Designing a minibinder against a HIT domain-containing protein

The target is a HIT domain-containing protein from Betaproteobacteria.

Target sequence: MTCPICTADNEDILLQTPNLRVIAVHNEAAAPAFCRVIWNDHIAEMTDLSAAERAEIMEMVYKVETAMRQVFRPAKINLASLGNVVPHLHWHVIARFENDANFPAPIWAAPAREHGMTLPDNWTEQVKALLA

Starting binder sequence: GLKKDKDGLKVDASNLSPGMEITYTPKDFPDLKISDKLIDSLKKQGFEVMELPSLDPNTKVVLAINDKTDVAVVLKFDKDGNFLMAILSKRKKQ

Folding the sequences together gives this model.
Amino acid sequence: MTCPICTADNEDILLQTPNLRVIAVHNEAAAPAFCRVIWNDHIAEMTDLSAAERAEIMEMVYKVETAMRQVFRPAKINLASLGNVVPHLHWHVIARFENDANFPAPIWAAPAREHGMTLPDNWTEQVKALLA
Amino acid sequence: GLKKDKDGLKVDASNLSPGMEITYTPKDFPDLKISDKLIDSLKKQGFEVMELPSLDPNTKVVLAINDKTDVAVVLKFDKDGNFLMAILSKRKKQ
Repeated sequence: MTCPICTADNEDILLQTPNLRVIAVHNEAAAPAFCRVIWNDHIAEMTDLSAAERAEIMEMVYKVETAMRQVFRPAKINLASLGNVVPHLHWHVIARFENDANFPAPIWAAPAREHGMTLPDNWTEQVKALLA
Repeated sequence: GLKKDKDGLKVDASNLSPGMEITYTPKDFPDLKISDKLIDSLKKQGFEVMELPSLDPNTKVVLAINDKTDVAVVLKFDKDGNFLMAILSKRKKQ
């Protein structure tokens, strides 16, 4: 069984470093403003990383959150690691809006409403530029 | 590629394949500074130009995007307006 994160070949990459990458996620209709911070090597848990590596990934999560706050001015940012389906370390960074499909519930809950949010067409370029 | 001229930067993406990026450093443009002429030069070439709040307070970020060509230029300057870095890129389409 191959890891889909390890073998991914069509990601919308916003930043790539030797140890990690940031991607924009486009396949979640309920959460159109959605990024992931992915550790490049196949490691399952935060505590599998050294203290320096943990600091490195969390500092990037904070940079992505800061960038998304500037681009979207959201009601809230949600941070979640999870990984039950794909046990390859990644952090979800999700901008939440009071009128999104699930607010105030997590994006994976049953939707409370149909969302009709319009995001800036170039939001991924803006986040990419802020992280560069 | 990018070339500095008297009015700013000339953007030539004719050899840029989708997904490619070219990075420029201060050695490439040692006297480049942020200016209204630079921003106007990009706008005249069809770019929508945004000055973004930087994540680092000691830098300024300018993003220029042409949605018709999928070309983007990211420019970074220090707080005094001196050039730090540029990235010329073309977005993949599928």

All structures and binding effects described here are computed predictions, not measurements.

1. The first round changes L to F at position 55 of the starting design, our initial template. This binder loop leucine rests against target T66, A67 and L130. Placed in the template, the replacement shifts predicted binding unfavorably, and L55 stays. The phenylalanine reaches the same residues, so the contacts alone do not explain the loss, though a rigid ring may fit less well between these helices.

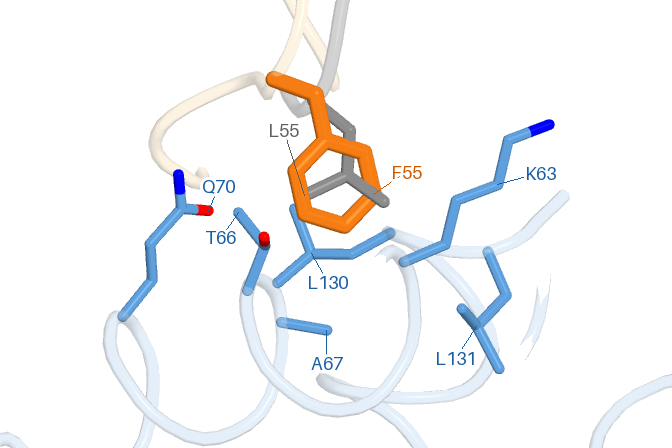
L to F at position 55, with the old side chain gray, the new one orange, and target K63, T66, A67, Q70, L130 and L131 blue. Here and below, any dashes link polar atoms that lie close in one sampled model; the text counts only contacts that most of the models share.

2. Next comes E to D at position 21, on binder strand 3, where glutamate forms a salt bridge with target K128. The prediction is an improvement on the template, and D21 is carried forward. Aspartate keeps the bridge. Being shorter, it may give up less freedom of movement to hold the same lysine.

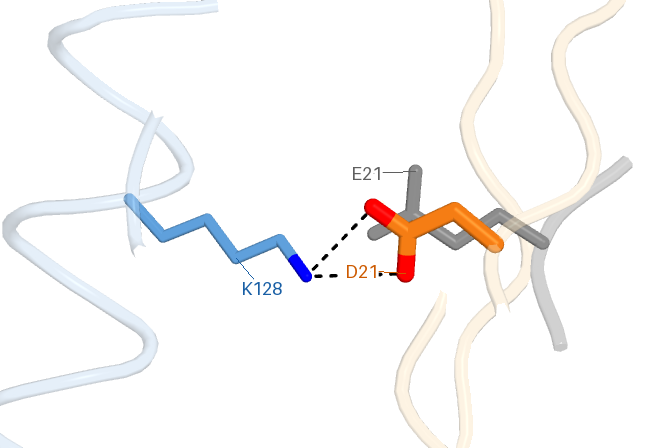
E to D at position 21, beside target K128.

3. Consider K to W at position 76, on binder strand 6. The lysine lies against target A132 and hydrogen-bonds to its backbone. In the modelled complex, this is a strongly affinity-reducing change, and it is dropped. No reliable binding arrangement emerges. Tryptophan is bulky and uncharged, and probably cannot reproduce the lysine's bond.

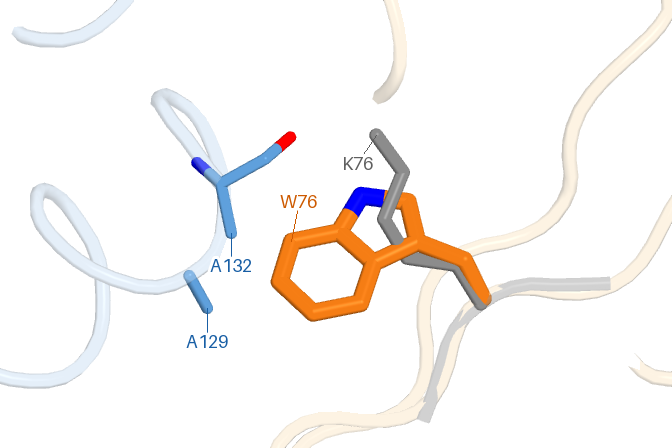
K to W at position 76, overlaid on the template's pose near target A129 and A132.

4. This round puts K to E at position 76, again replacing the partner of target A132. Predicted binding moves sharply downward, so K76 remains. The variant cannot be placed on the target with confidence. A132 ends the target chain shown, and an acid would plausibly be repelled by its terminal carboxylate.

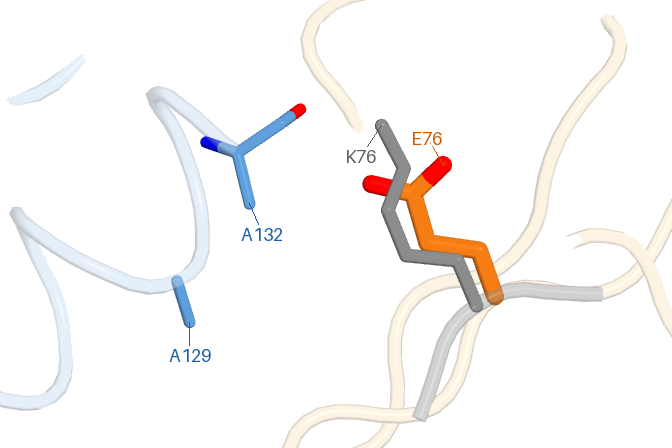
K to E at position 76, near target A129 and A132.

5. With K to F at position 76, a nonpolar ring takes the place of the amine bonded to target A132. Swapping it in is expected to leave a much weaker binder, and the template stands. The binding geometry is again uncertain. Phenylalanine offers neither a positive charge nor a side-chain hydrogen-bond donor, which may be why.

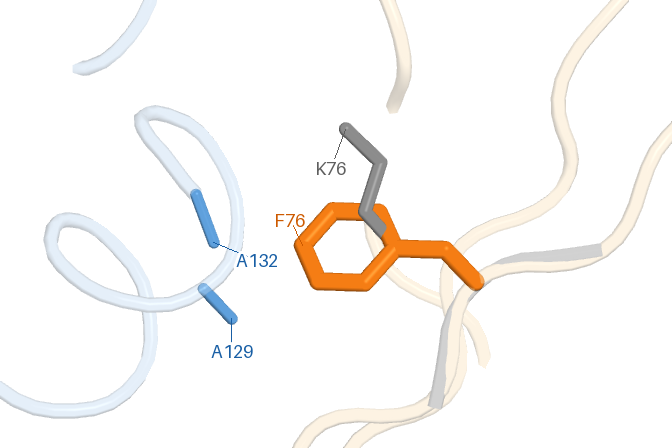
K to F at position 76, overlaid on the template's pose near target A129 and A132.

6. Now take P to K at position 53, a binder loop proline that only grazes target Q70 and L130. The resulting complex is predicted to be tighter, and K53 joins the template. Its backbone hydrogen-bonds to target Q70. Proline restricts the backbone and lacks an amide hydrogen, so the gain may owe more to removing proline than to adding charge.

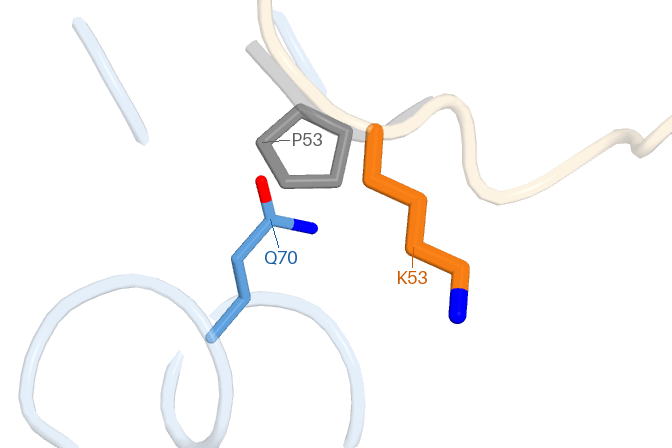
P to K at position 53, beside target Q70.

7. The replacement here is L to N at position 52, on binder strand 4, where leucine nestles against target Q126 and L130. In the template, it shifts computed binding very unfavorably and is discarded. No dependable pose is found. Asparagine is close to leucine in size but polar, and probably makes a poor partner for target L130.

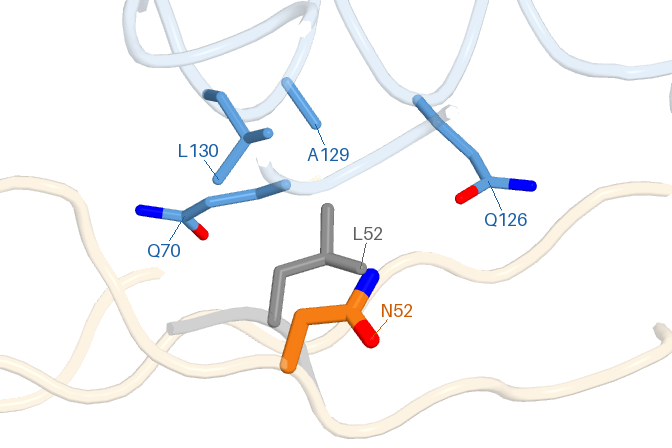
L to N at position 52, near target Q70, Q126, A129 and L130.

8. On binder strand 7, M to K at position 85 replaces a methionine with no consistent target contact. The prediction shows essentially no change from the template, which keeps M85. The lysine merely brushes target A132, apparently too lightly for its charge to help.

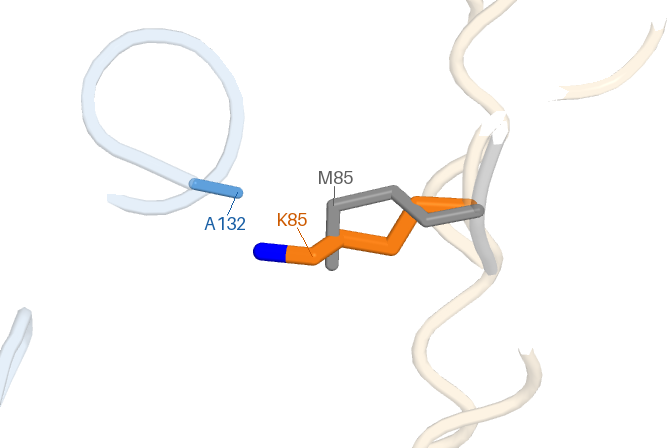
M to K at position 85, near target A132.

9. D to N at position 7 neutralizes a binder loop residue that has no lasting contact with the target. For the modelled complex, the variant is roughly affinity-neutral, and D7 stays. Asparagine finds no steady partner either, which suggests that this charge lies too far away to matter.

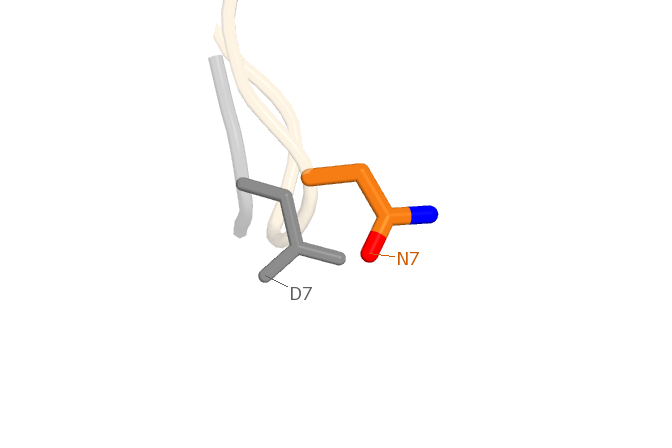
D to N at position 7, with no target residue near enough to draw.

10. K to A at position 76 trims the side chain that bonds to target A132 down to a methyl group. The predicted direction of binding is steeply downward, and lysine is retained. Alanine makes no stable contact. Binder V61 also loses its packing against target A129, and binder R91 its salt bridge with target E125. Since small, aromatic and acidic replacements all fare badly, the missing amine is a likelier common cause than crowding.

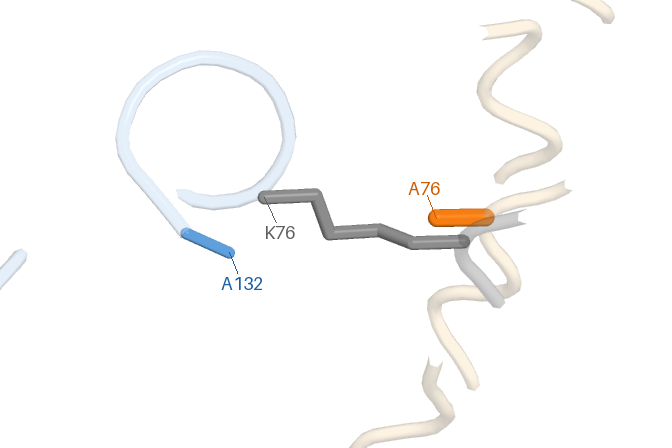
K to A at position 76, near target A132.

11. L to A at position 55 shortens a leucine that, in the current template, sits against target K63, T66 and L130. This swap is expected to leave a weaker binder and is not kept. Alanine only skims target T66. Binder K53 loses its bond to target Q70 and comes near the like-charged target R73, while binder L63 loses contact with target A129. With both alanine and phenylalanine disfavored, leucine's size and shape seem suited to seating this loop.

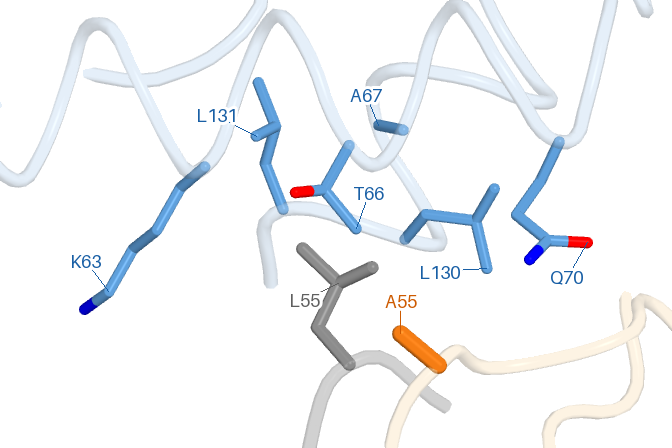
L to A at position 55, among target K63, T66, A67, Q70, L130 and L131.

12. L to F at position 52 enlarges the side chain lying on target Q126 and L130. The complex is predicted to be far looser than with the template, so L52 stays. No trustworthy pose is available to inspect. Together with the asparagine result, this suggests that the site needs leucine's shape as well as its nonpolar character.

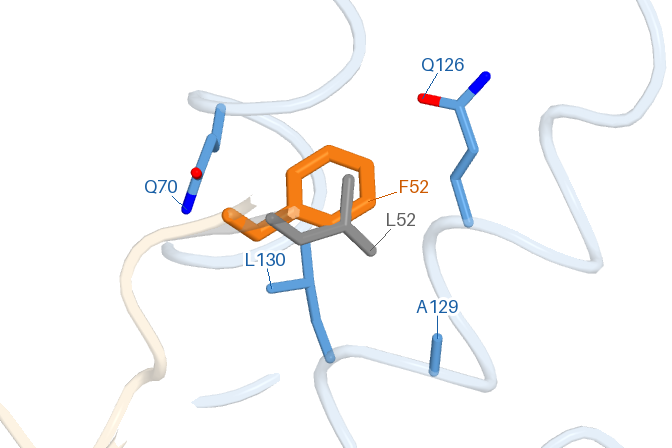
L to F at position 52, near target Q70, Q126, A129 and L130.

13. Q to H at position 94 alters the binder's C-terminal residue, which leans on target H26. Placed in the template, it leaves predicted binding about where it was, and Q94 is kept. Histidine still meets target H26, and also touches and hydrogen-bonds to target D12. Added contacts need not pay off, perhaps because ordering a chain end and displacing water offset the gain.

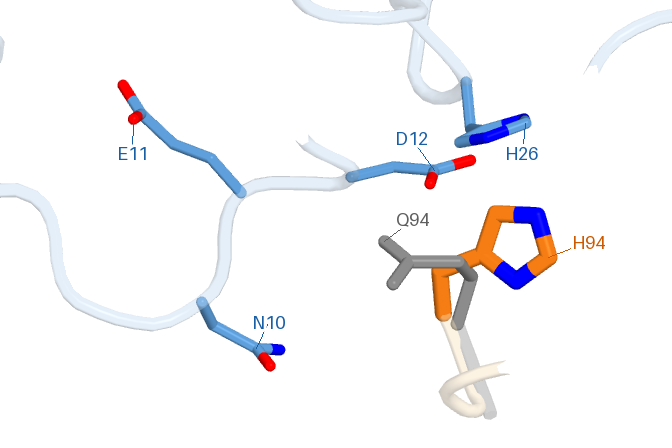
Q to H at position 94, near target N10, E11, D12 and H26.

14. Turn to L to S at position 63, on binder strand 5, where leucine covers target E125, Q126 and A129. The computed result is a large regression from the template, which is left as it is. The variant has no well-defined placement. A small polar serine probably leaves a gap where leucine shielded the target helix from water.

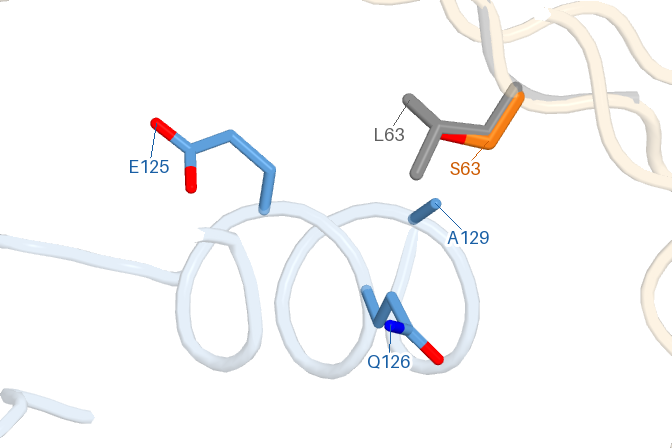
L to S at position 63, overlaid on the template's pose near target E125, Q126 and A129.

15. Along the same strand, I to H at position 65 replaces an isoleucine pressed against target N122 and E125. The change is predicted to reduce affinity greatly, and I65 remains. How this variant would dock is unclear. Polar target residues still have carbon surfaces, and a branched hydrocarbon may fit these better than a flat, polar ring.

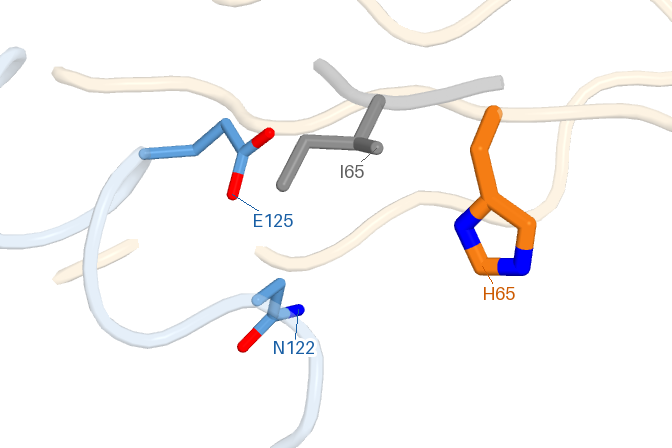
I to H at position 65, overlaid on the template's pose near target N122 and E125.

16. S to D at position 54 adds a charge to a binder loop residue in glancing contact with target L130. Modelled binding moves downward, and serine is retained. Aspartate makes the same faint contact. Elsewhere, binder K76 gains a hydrogen bond to the backbone of target A129, but binder L55 and V61 lose their packing against target L130 and A129, respectively. The acid may shift the loop at the expense of the nonpolar fit.

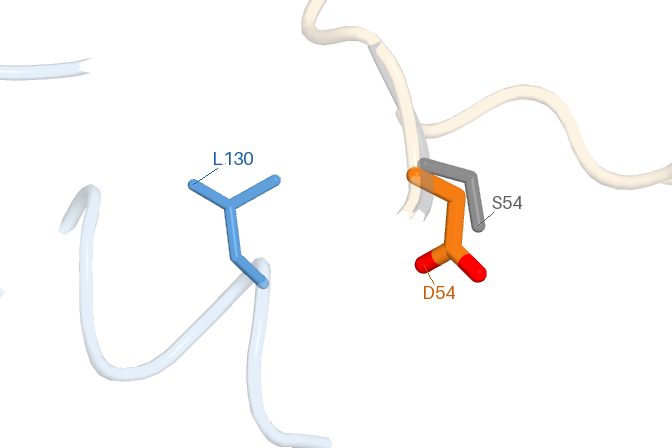
S to D at position 54, near target L130.

17. S to F at position 89, on binder strand 7, replaces a serine that scarcely reaches target K128. Swapping in phenylalanine is expected to give a stronger binder, and F89 enters the template. The ring lies against target E125 and K128, probably along their hydrocarbon stems. Binder K92 also gains a hydrogen bond to target N10 and contact with target N10 and E11. The benefit may come both from filling space and from engaging this target loop.

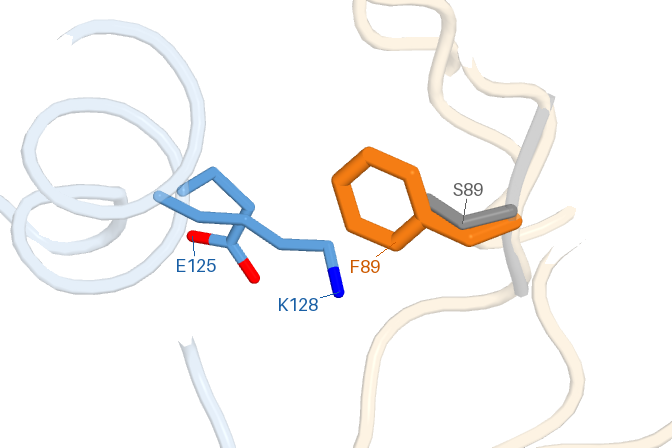
S to F at position 89, beside target E125 and K128.

The best design overall carries E to D at position 21, P to K at position 53 and S to F at position 89. It is predicted to bind far better than the start, and its interface is modelled with confidence.

Final binder sequence: GLKKDKDGLKVDASNLSPGMDITYTPKDFPDLKISDKLIDSLKKQGFEVMELKSLDPNTKVVLAINDKTDVAVVLKFDKDGNFLMAILFKRKKQ

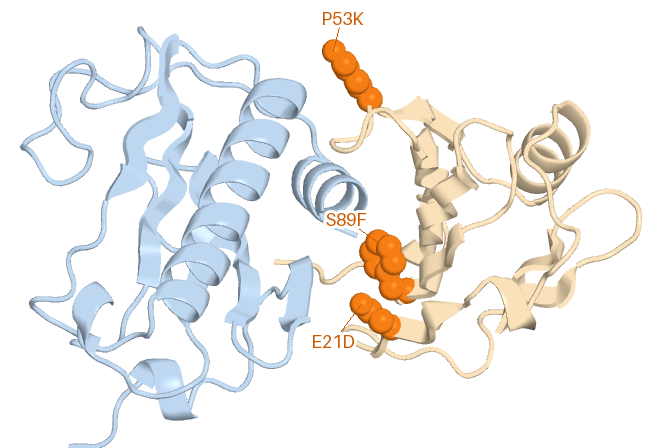
The final complex, with the target pale blue, the binder pale orange, and side chains that differ from the start as orange spheres.

The predictions favor a binder that lays nonpolar strand residues across the target helix around E125 to L130. Binder L52, L63 and I65 carry this packing, and loop residue L55 extends it to target K63 and T66. Branched aliphatic side chains fare best among those tried at these positions. Binder M50, V61 and V74 also touch the helix, but their contributions are untested. At the target's chain end, binder position 76 favors lysine, bonded to the backbone of target A132.

Around this core, the predictions favor a short acid at binder position 21 for target K128, a backbone at 53 able to bond to target Q70, and a large nonpolar ring at 89 over target E125 and K128. They disfavor replacing binder K76, making the core smaller or more polar, putting phenylalanine at 52 or 55, and placing aspartate at 54. The replacements tried at binder positions 7, 85 and 94 make little predicted difference.